# Editing a nanobody against an AlpA family phage regulatory protein

The target is an AlpA family phage regulatory protein from Agarivorans sp. B2Z047, or possibly one domain of it: MRFITLKEVLKKLSISRSALYLKIQTKQMPQPIKLGARRVAWLEHEIDEVIAILANGRSSDDIQRLVENQINTRKEMLIKMGLDQS

The starting binder is a nanobody (VHH): QVQLVESGGGLVQAGGSLRLSCAASGRTSSIYAIGWFRQAPGKEREIVGAIGWISGFTYYADSVRGRVTISRDYAQNTVYLQMNSLKPEDTAVYYCAAINFDNLKGTLRPSGYDYWGQGTQVTVSS

Modelled complex:
């Protein structure tokens, strides 16, 4: 797994910060992971997967299902590692 | 409907290599991901790894990390599991499985996958 910054995400997507957060709100992009009090990062593979699916012409419903699956996969990986999150 | 057929299993000596194939047919455009699973006698089916059908991104279980590679051949609708440095504990029936975009419910557990092959036996002798 590799964390990437907001700046890196915006560059990969060629969009504004406000557009990114709208996409997160509408489940068209995964939300970031909190690394500290005011620090967040994205998983690079999750962003790259959304890009690949968009380039393939999949619908926004498929993107939403993808994003929801990415978030569930994060939780499952933490459980397998013995790390609980509330 | 998606159909999956595994091939390439067999007997191999410890330290050896083997490549399994998973041929997909039917509505392959609906596939989100292909997972490889294995089941040893008396044990539960466990993930070996997975590959995004479109994205090509891979996941590998810790027990096999560094020894296996999953790839896709776009022209053949086939996914491969290359296994190296095989150990007797890798002896199992290996399954490929598919999950479609319309029924995503996690990619790391067998319960997330809707379509399954019949399996191919891999036996690693010491």
């Amino acid at each position: 797994m590799r964390f990437i910054t907001l700046k890196e995400v915006l560059k990969k997507l060629s969009i504004s910060r406000s557009a990114l957060y709208l996409k997160i709100q509408t489940k068209q992009m995964p939300q970031p992971i909190k690394l500290g009090a005011r620090r967040v990062a994205w998983l690079e593979h999750e962003i790259d997967e959304v890009i690949a699916i968009l380039a393939n012409g999949r619908s926004s419903d498929d993107i939403q299902r993808l994003v929801e699956n990415q978030i569930n996969t994060r939780k499952e990986m933490l459980i397998k590692m013995g790390l609980d999150q509330s | 409907q998606v159909q999956l057929v595994e091939s390439g299993g067999g007997l191999v000596q410890a330290g050896g290599s083997l490549r399994l194939s998973c041929a997909a047919s039917g509505r392959t455009s609906s596939i989100y991901a292909i997972g490889w699973f294995r089941q040893a006698p008396g044990k539960e089916r466990e993930i070996v790894g997975a590959i995004g059908w479109i994205s090509g991104f891979t996941y590998y279980a810790d027990s096999v990390r560094g020894r296996v590679t999953i790839s896709r051949d776009y022209a053949q609708n086939t996914v491969y599991l290359q296994m190296n440095s095989l150990k007797p504990e890798d002896t199992a029936v290996y399954y490929c499985a598919a999950i479609n975009f319309d029924n995503l419910k996690g990619t790391l557990r067998p319960s997330g996958y809707d379509y399954w092959g019949q399996g191919t036996q891999v036996t690693v002798s010491s």

Residues are numbered sequentially along each chain, without an antibody numbering scheme. The structures and binding effects described here come from a structure prediction model, so treat them as plausible estimates that nobody has measured.

The site is mostly helical. One stretch of the target carries acidic E49 and hydrophobic I53, a loop supplies R58, and a further helical stretch runs from D62 through N69, T73 and E76 to K80. At the start, the binder's CDR1 reaches the target's R58, E49 and L66, CDR2 sits around E49, and CDR3 stretches from I53 to K80.

Each mutant is compared with the parent sequence, meaning the best design so far. Edits are always in the binder.

## L104A

What happens when a CDR3 leucine shrinks to alanine?

Prediction: The modelled interaction gets stronger.

The leucine lies against the target's R65 and N69. Alanine touches E68 and N69 instead, and its backbone hydrogen-bonds to the target's N72. The binder's T107 also gains a backbone hydrogen bond to the target's T73, while its Y32 trades E49 for N69. Removing bulk may let CDR3 settle closer to this polar helix surface. L104A joins the parent sequence.

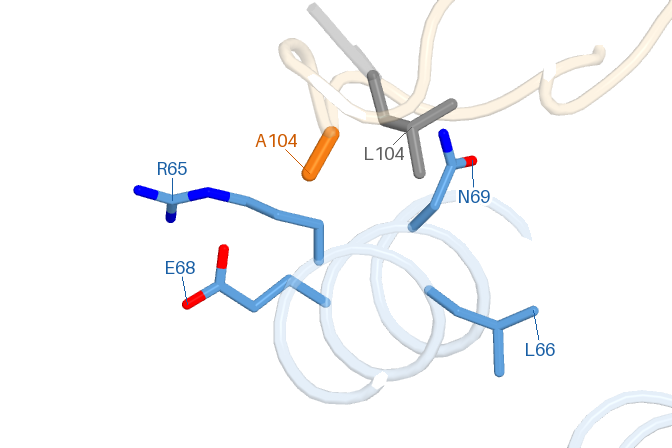
L104A beside the target's R65, L66, E68 and N69, with the old side chain gray, the new one orange and target residues blue. In every panel, a dashed line is a polar contact in that particular model; the description keeps to bonds found in a majority of the models.

## F101R+L108T

How does CDR3 fare with arginine and threonine in place of two hydrophobic residues?

Prediction: This mutant is far less likely to bind, by the model.

In the parent, F101 covers the target's I53, R58 and D62, and L108 covers its T73, E76 and M77. The model cannot place the mutant with confidence, so there are no new contacts to interpret. Losing nonpolar surface at both spots is a plausible cause, but the two edits cannot be judged separately. Neither is kept.

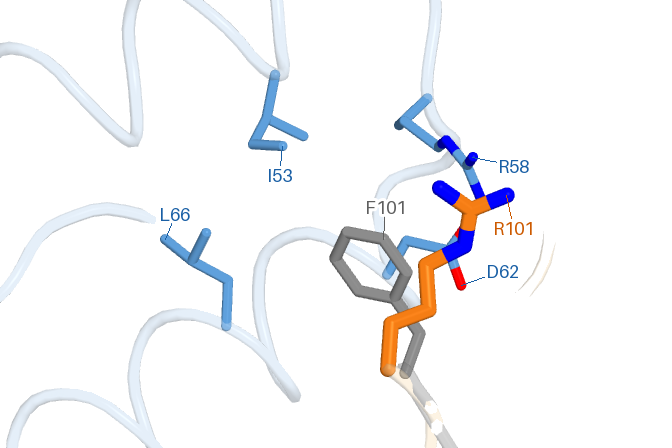
F101R laid onto the parent's pose, near the target's I53, R58, D62 and L66.

## S55A

What does removing a hydroxyl from CDR2 do?

Prediction: Computed binding stays about the same.

Serine touches the target's E49 and hydrogen-bonds to it. Alanine keeps the contact without the bond, and the binder's L108 picks up the target's K80. The hydrogen bond appears dispensable, perhaps because water can satisfy the glutamate just as well. The parent keeps S55.

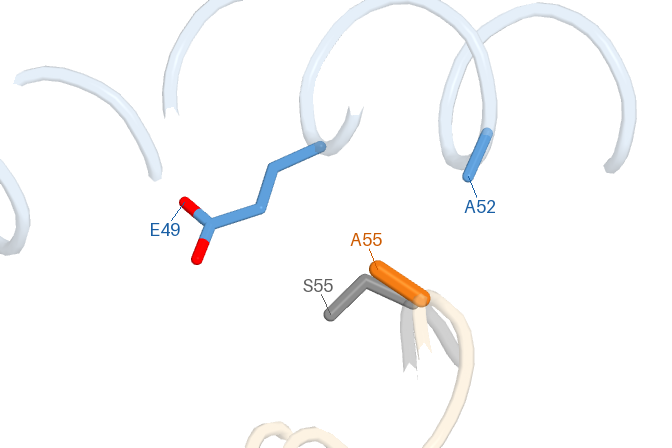
S55A next to the target's E49 and A52.

## T107S

What if this CDR3 threonine loses its methyl group?

Prediction: The edit is expected to help.

Threonine hydrogen-bonds to the target's T73 through both backbone and side chain. Serine retains the backbone bond, adds another to E76, and turns its hydroxyl to N69. The smaller, unbranched residue probably fits the helix more easily, even though the binder's R109 loses its salt bridge to the target's E76. T107S is carried forward.

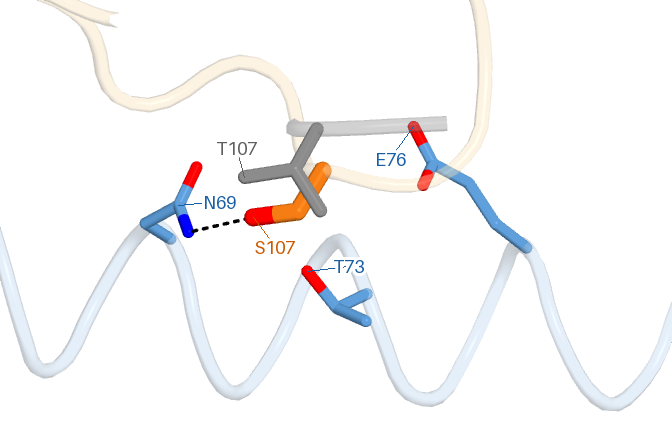
T107S with the target's N69, T73 and E76.

## S55F

How does an aromatic ring do at position 55 of CDR2?

Prediction: The modelled interaction gets much weaker.

Serine rests against the target's E49, whereas phenylalanine spreads across D48, E49 and A52. Extra contact is not necessarily good contact: the ring may crowd the helix and shield acidic groups from water. Since alanine is tolerated, small size seems to matter more than the hydroxyl. The edit is dropped.

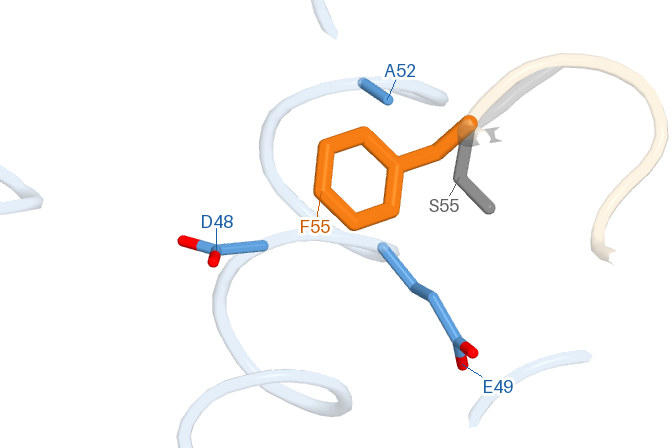
S55F with the target's D48, E49 and A52.

## L108Y

What comes of swapping this CDR3 leucine for tyrosine?

Prediction: The mutant is expected to be a weaker binder.

Leucine touches the target's T73, E76 and M77, with a backbone hydrogen bond to E76. Tyrosine reaches out to hydrogen-bond with K80 but gives up T73 and that backbone bond. Next door, the binder's S107 loses its bonds to the target's N69 and E76. The larger ring seems to unseat the loop, at a cost that polar contacts gained elsewhere do not cover. L108 stays.

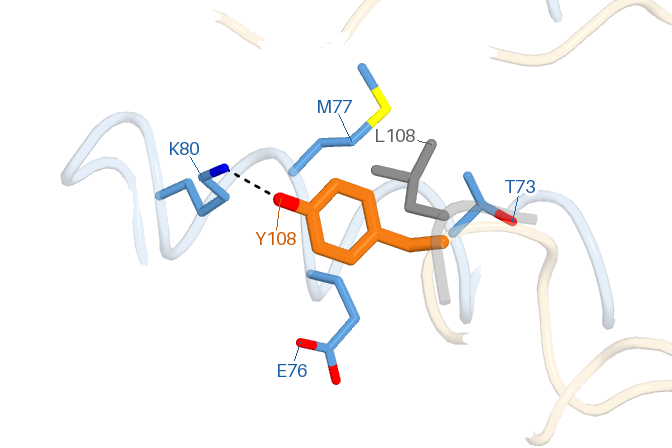
L108Y among the target's T73, E76, M77 and K80.

## S107D

What does a negative charge do at position 107 of CDR3?

Prediction: Computed binding goes down sharply.

The parent's serine hydrogen-bonds to the target's N69, T73 and E76, but the mutant has no reliable modelled placement. Aspartate would put a carboxylate near the target's acidic E76 and remove a hydroxyl donor, either of which could be costly. The parent keeps serine.

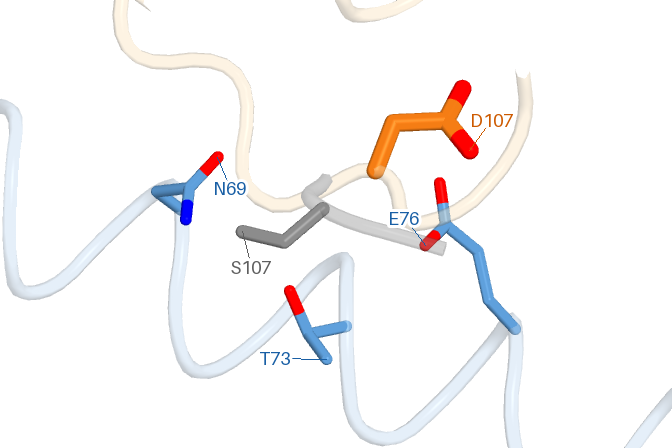
S107D laid onto the parent's pose, beside the target's N69, T73 and E76.

## Y32W+S107F

How do larger aromatic residues in both CDR1 and CDR3 fare?

Prediction: Together they are expected to hurt a great deal.

Like the tyrosine, tryptophan touches the target's L66, and it adds contact with N69 and a hydrogen bond to E49. Phenylalanine lies against the target's T73 and M77, keeping serine's backbone bond to T73 but losing the bonds to N69 and E76. The binder's L108 loses its backbone bond to the target's E76 too. Bulk at 107 may disturb the loop, although the tryptophan could share the blame. Both edits are discarded.

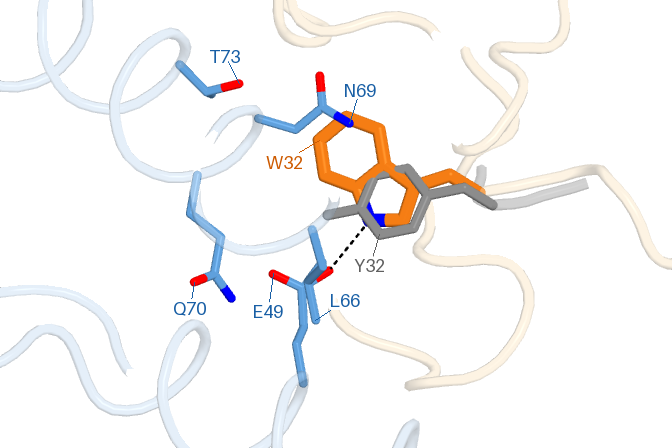
Y32W with the target's E49, L66, N69, Q70 and T73.

## L108R

What about a positive charge at position 108 of CDR3?

Prediction: Binding is less likely, by the model.

Arginine keeps leucine's contacts with the target's T73, E76 and M77, including the backbone bond, but forms no salt bridge. Meanwhile, the binder's G106 and S107 both lose hydrogen bonds to the target's N69. As with tyrosine, a longer, more polar side chain seems to disturb the neighboring residues. Leucine is retained.

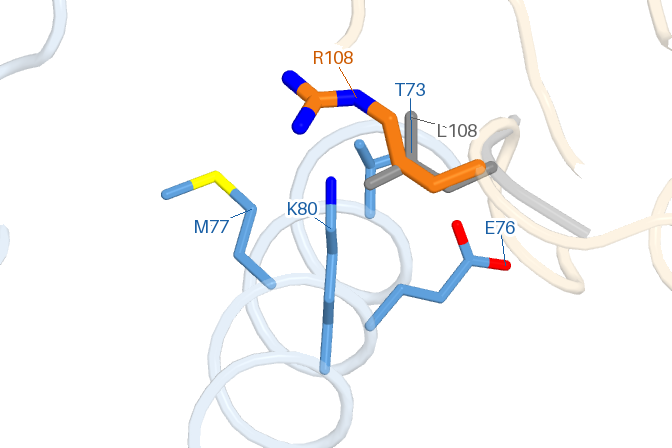
L108R among the target's T73, E76, M77 and K80.

## G52R

What happens when a CDR2 glycine becomes arginine?

Prediction: Computed binding goes up.

Glycine has no consistent contact with the target. Arginine reaches the target's E49, forming a salt bridge, and hydrogen-bonds to N69. It likely helps by filling unused space with a complementary charge. The binder's Y32 also gains hydrogen bonds to the target's backbone at D62 and L66, while its G106 loses the bond to N69. G52R enters the parent sequence.

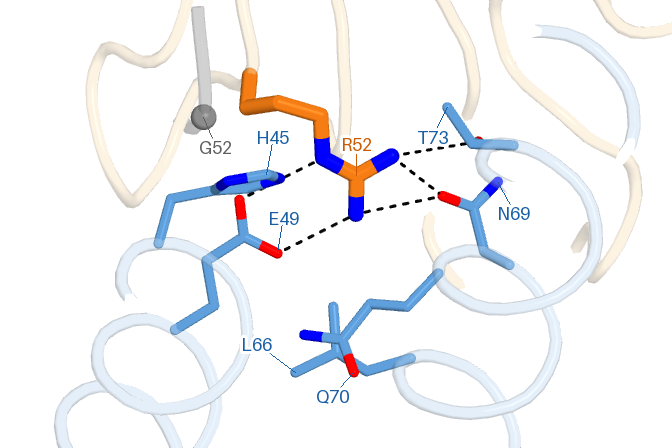
G52R with the target's H45, E49, L66, N69, Q70 and T73.

## R109K

Does it matter which basic residue occupies position 109 of CDR3?

Prediction: The modelled interaction gets weaker with lysine.

Both side chains rest against the target's E76. The visible losses are remote, with the binder's Y32 letting go of the target's D62, R65 and L66. Arginine's broad guanidinium group may suit the glutamate better, but the local contacts do not explain the result. R109 remains.

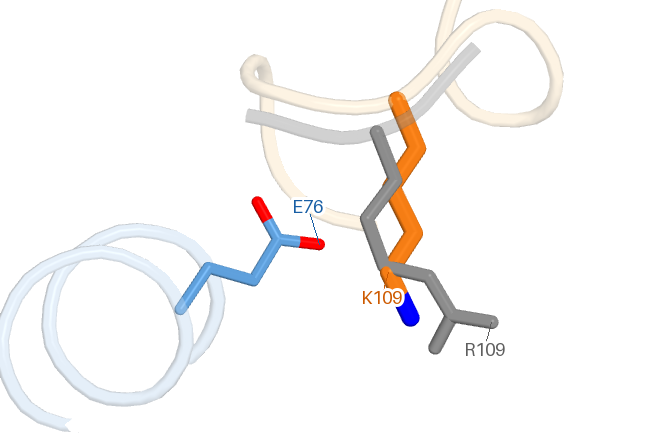
R109K beside the target's E76.

## S30Y+D102E

What do a tyrosine in CDR1 and a longer acid in CDR3 do together?

Prediction: The mutant is expected to be a stronger binder.

S30 only grazes the target's R58, while tyrosine lies against R58 and D62 and hydrogen-bonds to D62. Position 102 just brushes the target's R65 with either acid. The binder's Y32 shifts along the target helix, exchanging its bonds at D62 and L66 for bonds to T73 and the backbone of N69. The new contacts suggest a role for Y30, but neither edit is tested alone. Both are carried forward.

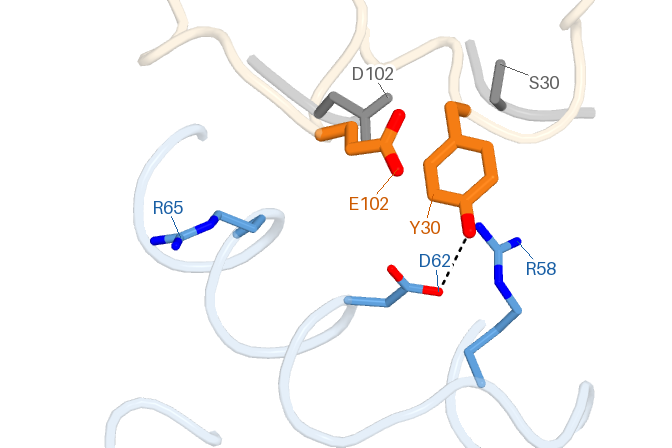
S30Y+D102E near the target's R58, D62 and R65.

## S29Y+F57R

How does the binder respond to tyrosine at 29 in CDR1 and arginine at 57 in CDR2?

Prediction: Its chance of binding falls steeply, by the model.

In the parent, the backbone of S29 hydrogen-bonds to the target's R58, and F57 nestles against the target's M1, H45 and M77. The model finds no dependable arrangement for the mutant. Arginine may be a poor match for two methionines, or tyrosine may crowd CDR1, and this pair cannot tell us which. The parent is unchanged.

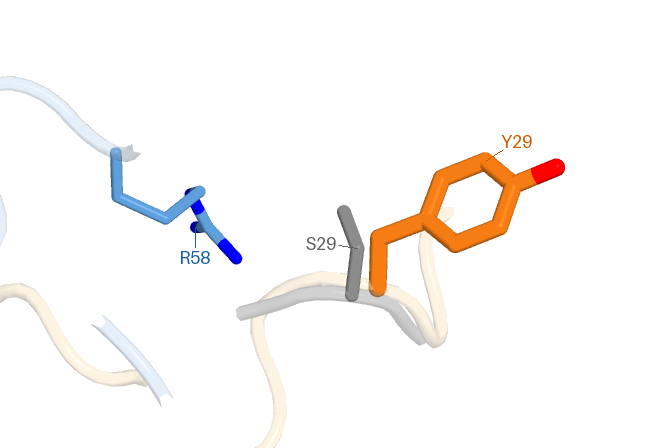
S29Y laid onto the parent's pose, near the target's R58.

## G106Y

What happens when this CDR3 glycine becomes tyrosine?

Prediction: The edit is expected to hurt badly.

In the current parent, G106 again makes a backbone hydrogen bond to the target's N69. Tyrosine loses it and only skims N69, N72 and E76. The binder's S107 and L108 also lose their hold on the target's T73, suggesting that the loop cannot accommodate the ring in its old position. Glycine stays.

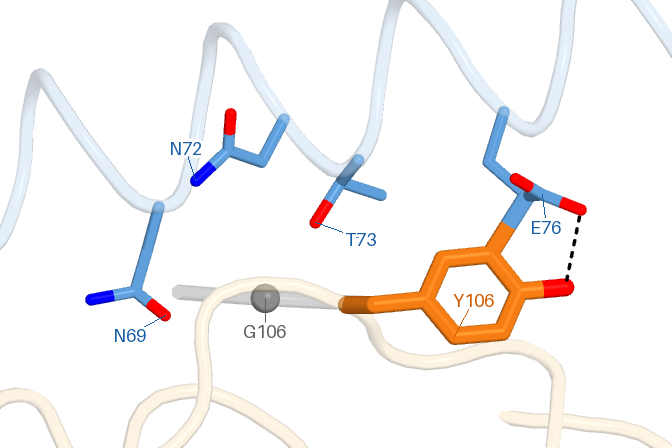
G106Y with the target's N69, N72, T73 and E76.

## G106Q

How does a flexible, polar glutamine do at the same position?

Prediction: Computed binding goes down.

The backbone bond to the target's N69 disappears, and glutamine makes only glancing contact with T73 and E76. The binder's S107 and L108 again let go of the target's T73, though S107 gains a backbone bond to E76. That partial recovery may be why the cost is smaller than with tyrosine. The edit is not kept.

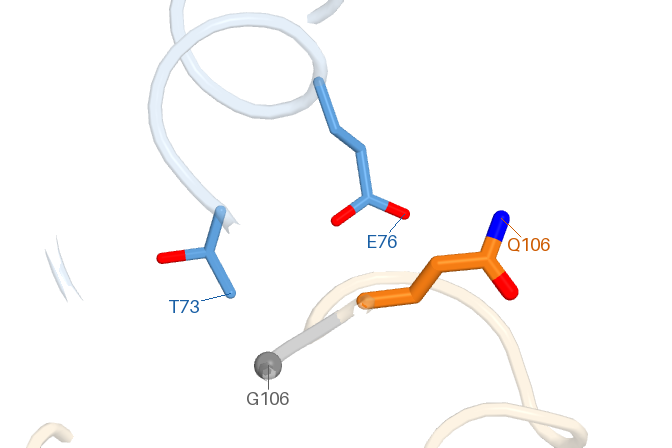
G106Q near the target's T73 and E76, with the parent laid onto the mutant's pose.

## G106I

What about a branched, hydrophobic isoleucine there?

Prediction: This mutant is expected to be a much weaker binder.

Isoleucine trades glycine's bond to the target's N69 for contact with T73 and M77. The binder's I47, Y59 and L108 now touch the target's M81, while its Y32, R52 and F57 lose contact with Q70, E49 and M77, respectively. The whole binder appears to shift into a poorer fit. The parent keeps G106.

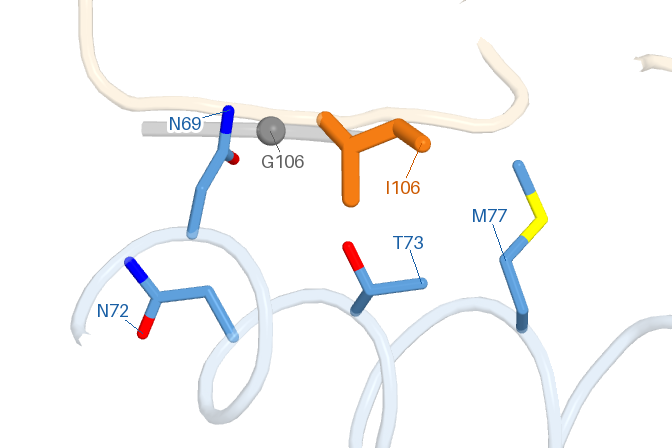
G106I with the target's N69, N72, T73 and M77.

## G106R

And what does a positively charged arginine do there?

Prediction: The modelled interaction weakens greatly.

Arginine touches the target's E76 without a salt bridge, and the backbone bond to N69 is gone. The binder's S107 loses a hydrogen bond to the target's E76, and its L108 loses contact with T73. Very different side chains all fare worse here, which suggests that the loop depends on glycine's small size or backbone freedom. The edit is dropped.

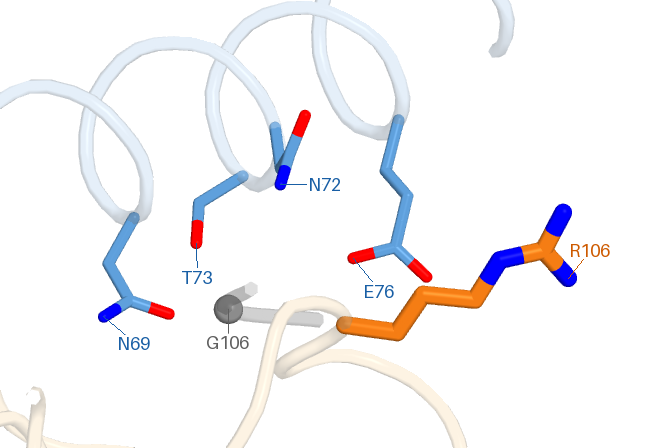
G106R with the target's N69, N72, T73 and E76.

## The resulting design

The best design carries S30Y+G52R+D102E+L104A+T107S. It is predicted to bind far better than the starting nanobody, with a confidently modelled interface.

Its sequence is: QVQLVESGGGLVQAGGSLRLSCAASGRTSYIYAIGWFRQAPGKEREIVGAIRWISGFTYYADSVRGRVTISRDYAQNTVYLQMNSLKPEDTAVYYCAAINFENAKGSLRPSGYDYWGQGTQVTVSS

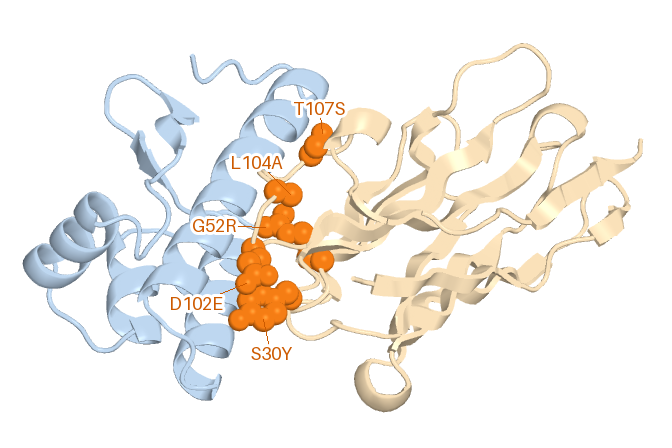
The whole final complex, with the target pale blue, the binder pale orange and side chains that differ from the start as orange spheres.

## What this target wants from a binder

The predictions favor a CDR3 that lies close along the target's helix from N69 to E76, held largely by backbone hydrogen bonds. That calls for small binder residues: alanine at 104, glycine at 106 and serine at 107. Beyond them, leucine at 108 suits the target's T73 and M77, and arginine is preferred to lysine at 109, beside E76.

Near the target's E49, the model favors arginine at binder position 52 for a salt bridge, and a small serine or alanine at 55.

Binder aromatics cover much of the rest. Y30 meets the target's R58 and D62, Y32 runs from L66 to T73, F101 spans I53 and D62 to N69, and F57 and Y59 flank M77. Support for these is less direct, because they are edited only in pairs or not at all.

The predictions argue against enlarging binder residue 106, putting an acid at 107, using tyrosine or arginine at 108, or placing a bulky ring at 55. An added contact tends to pay off when it fills free space with matching chemistry and leaves CDR3 seated against the helix.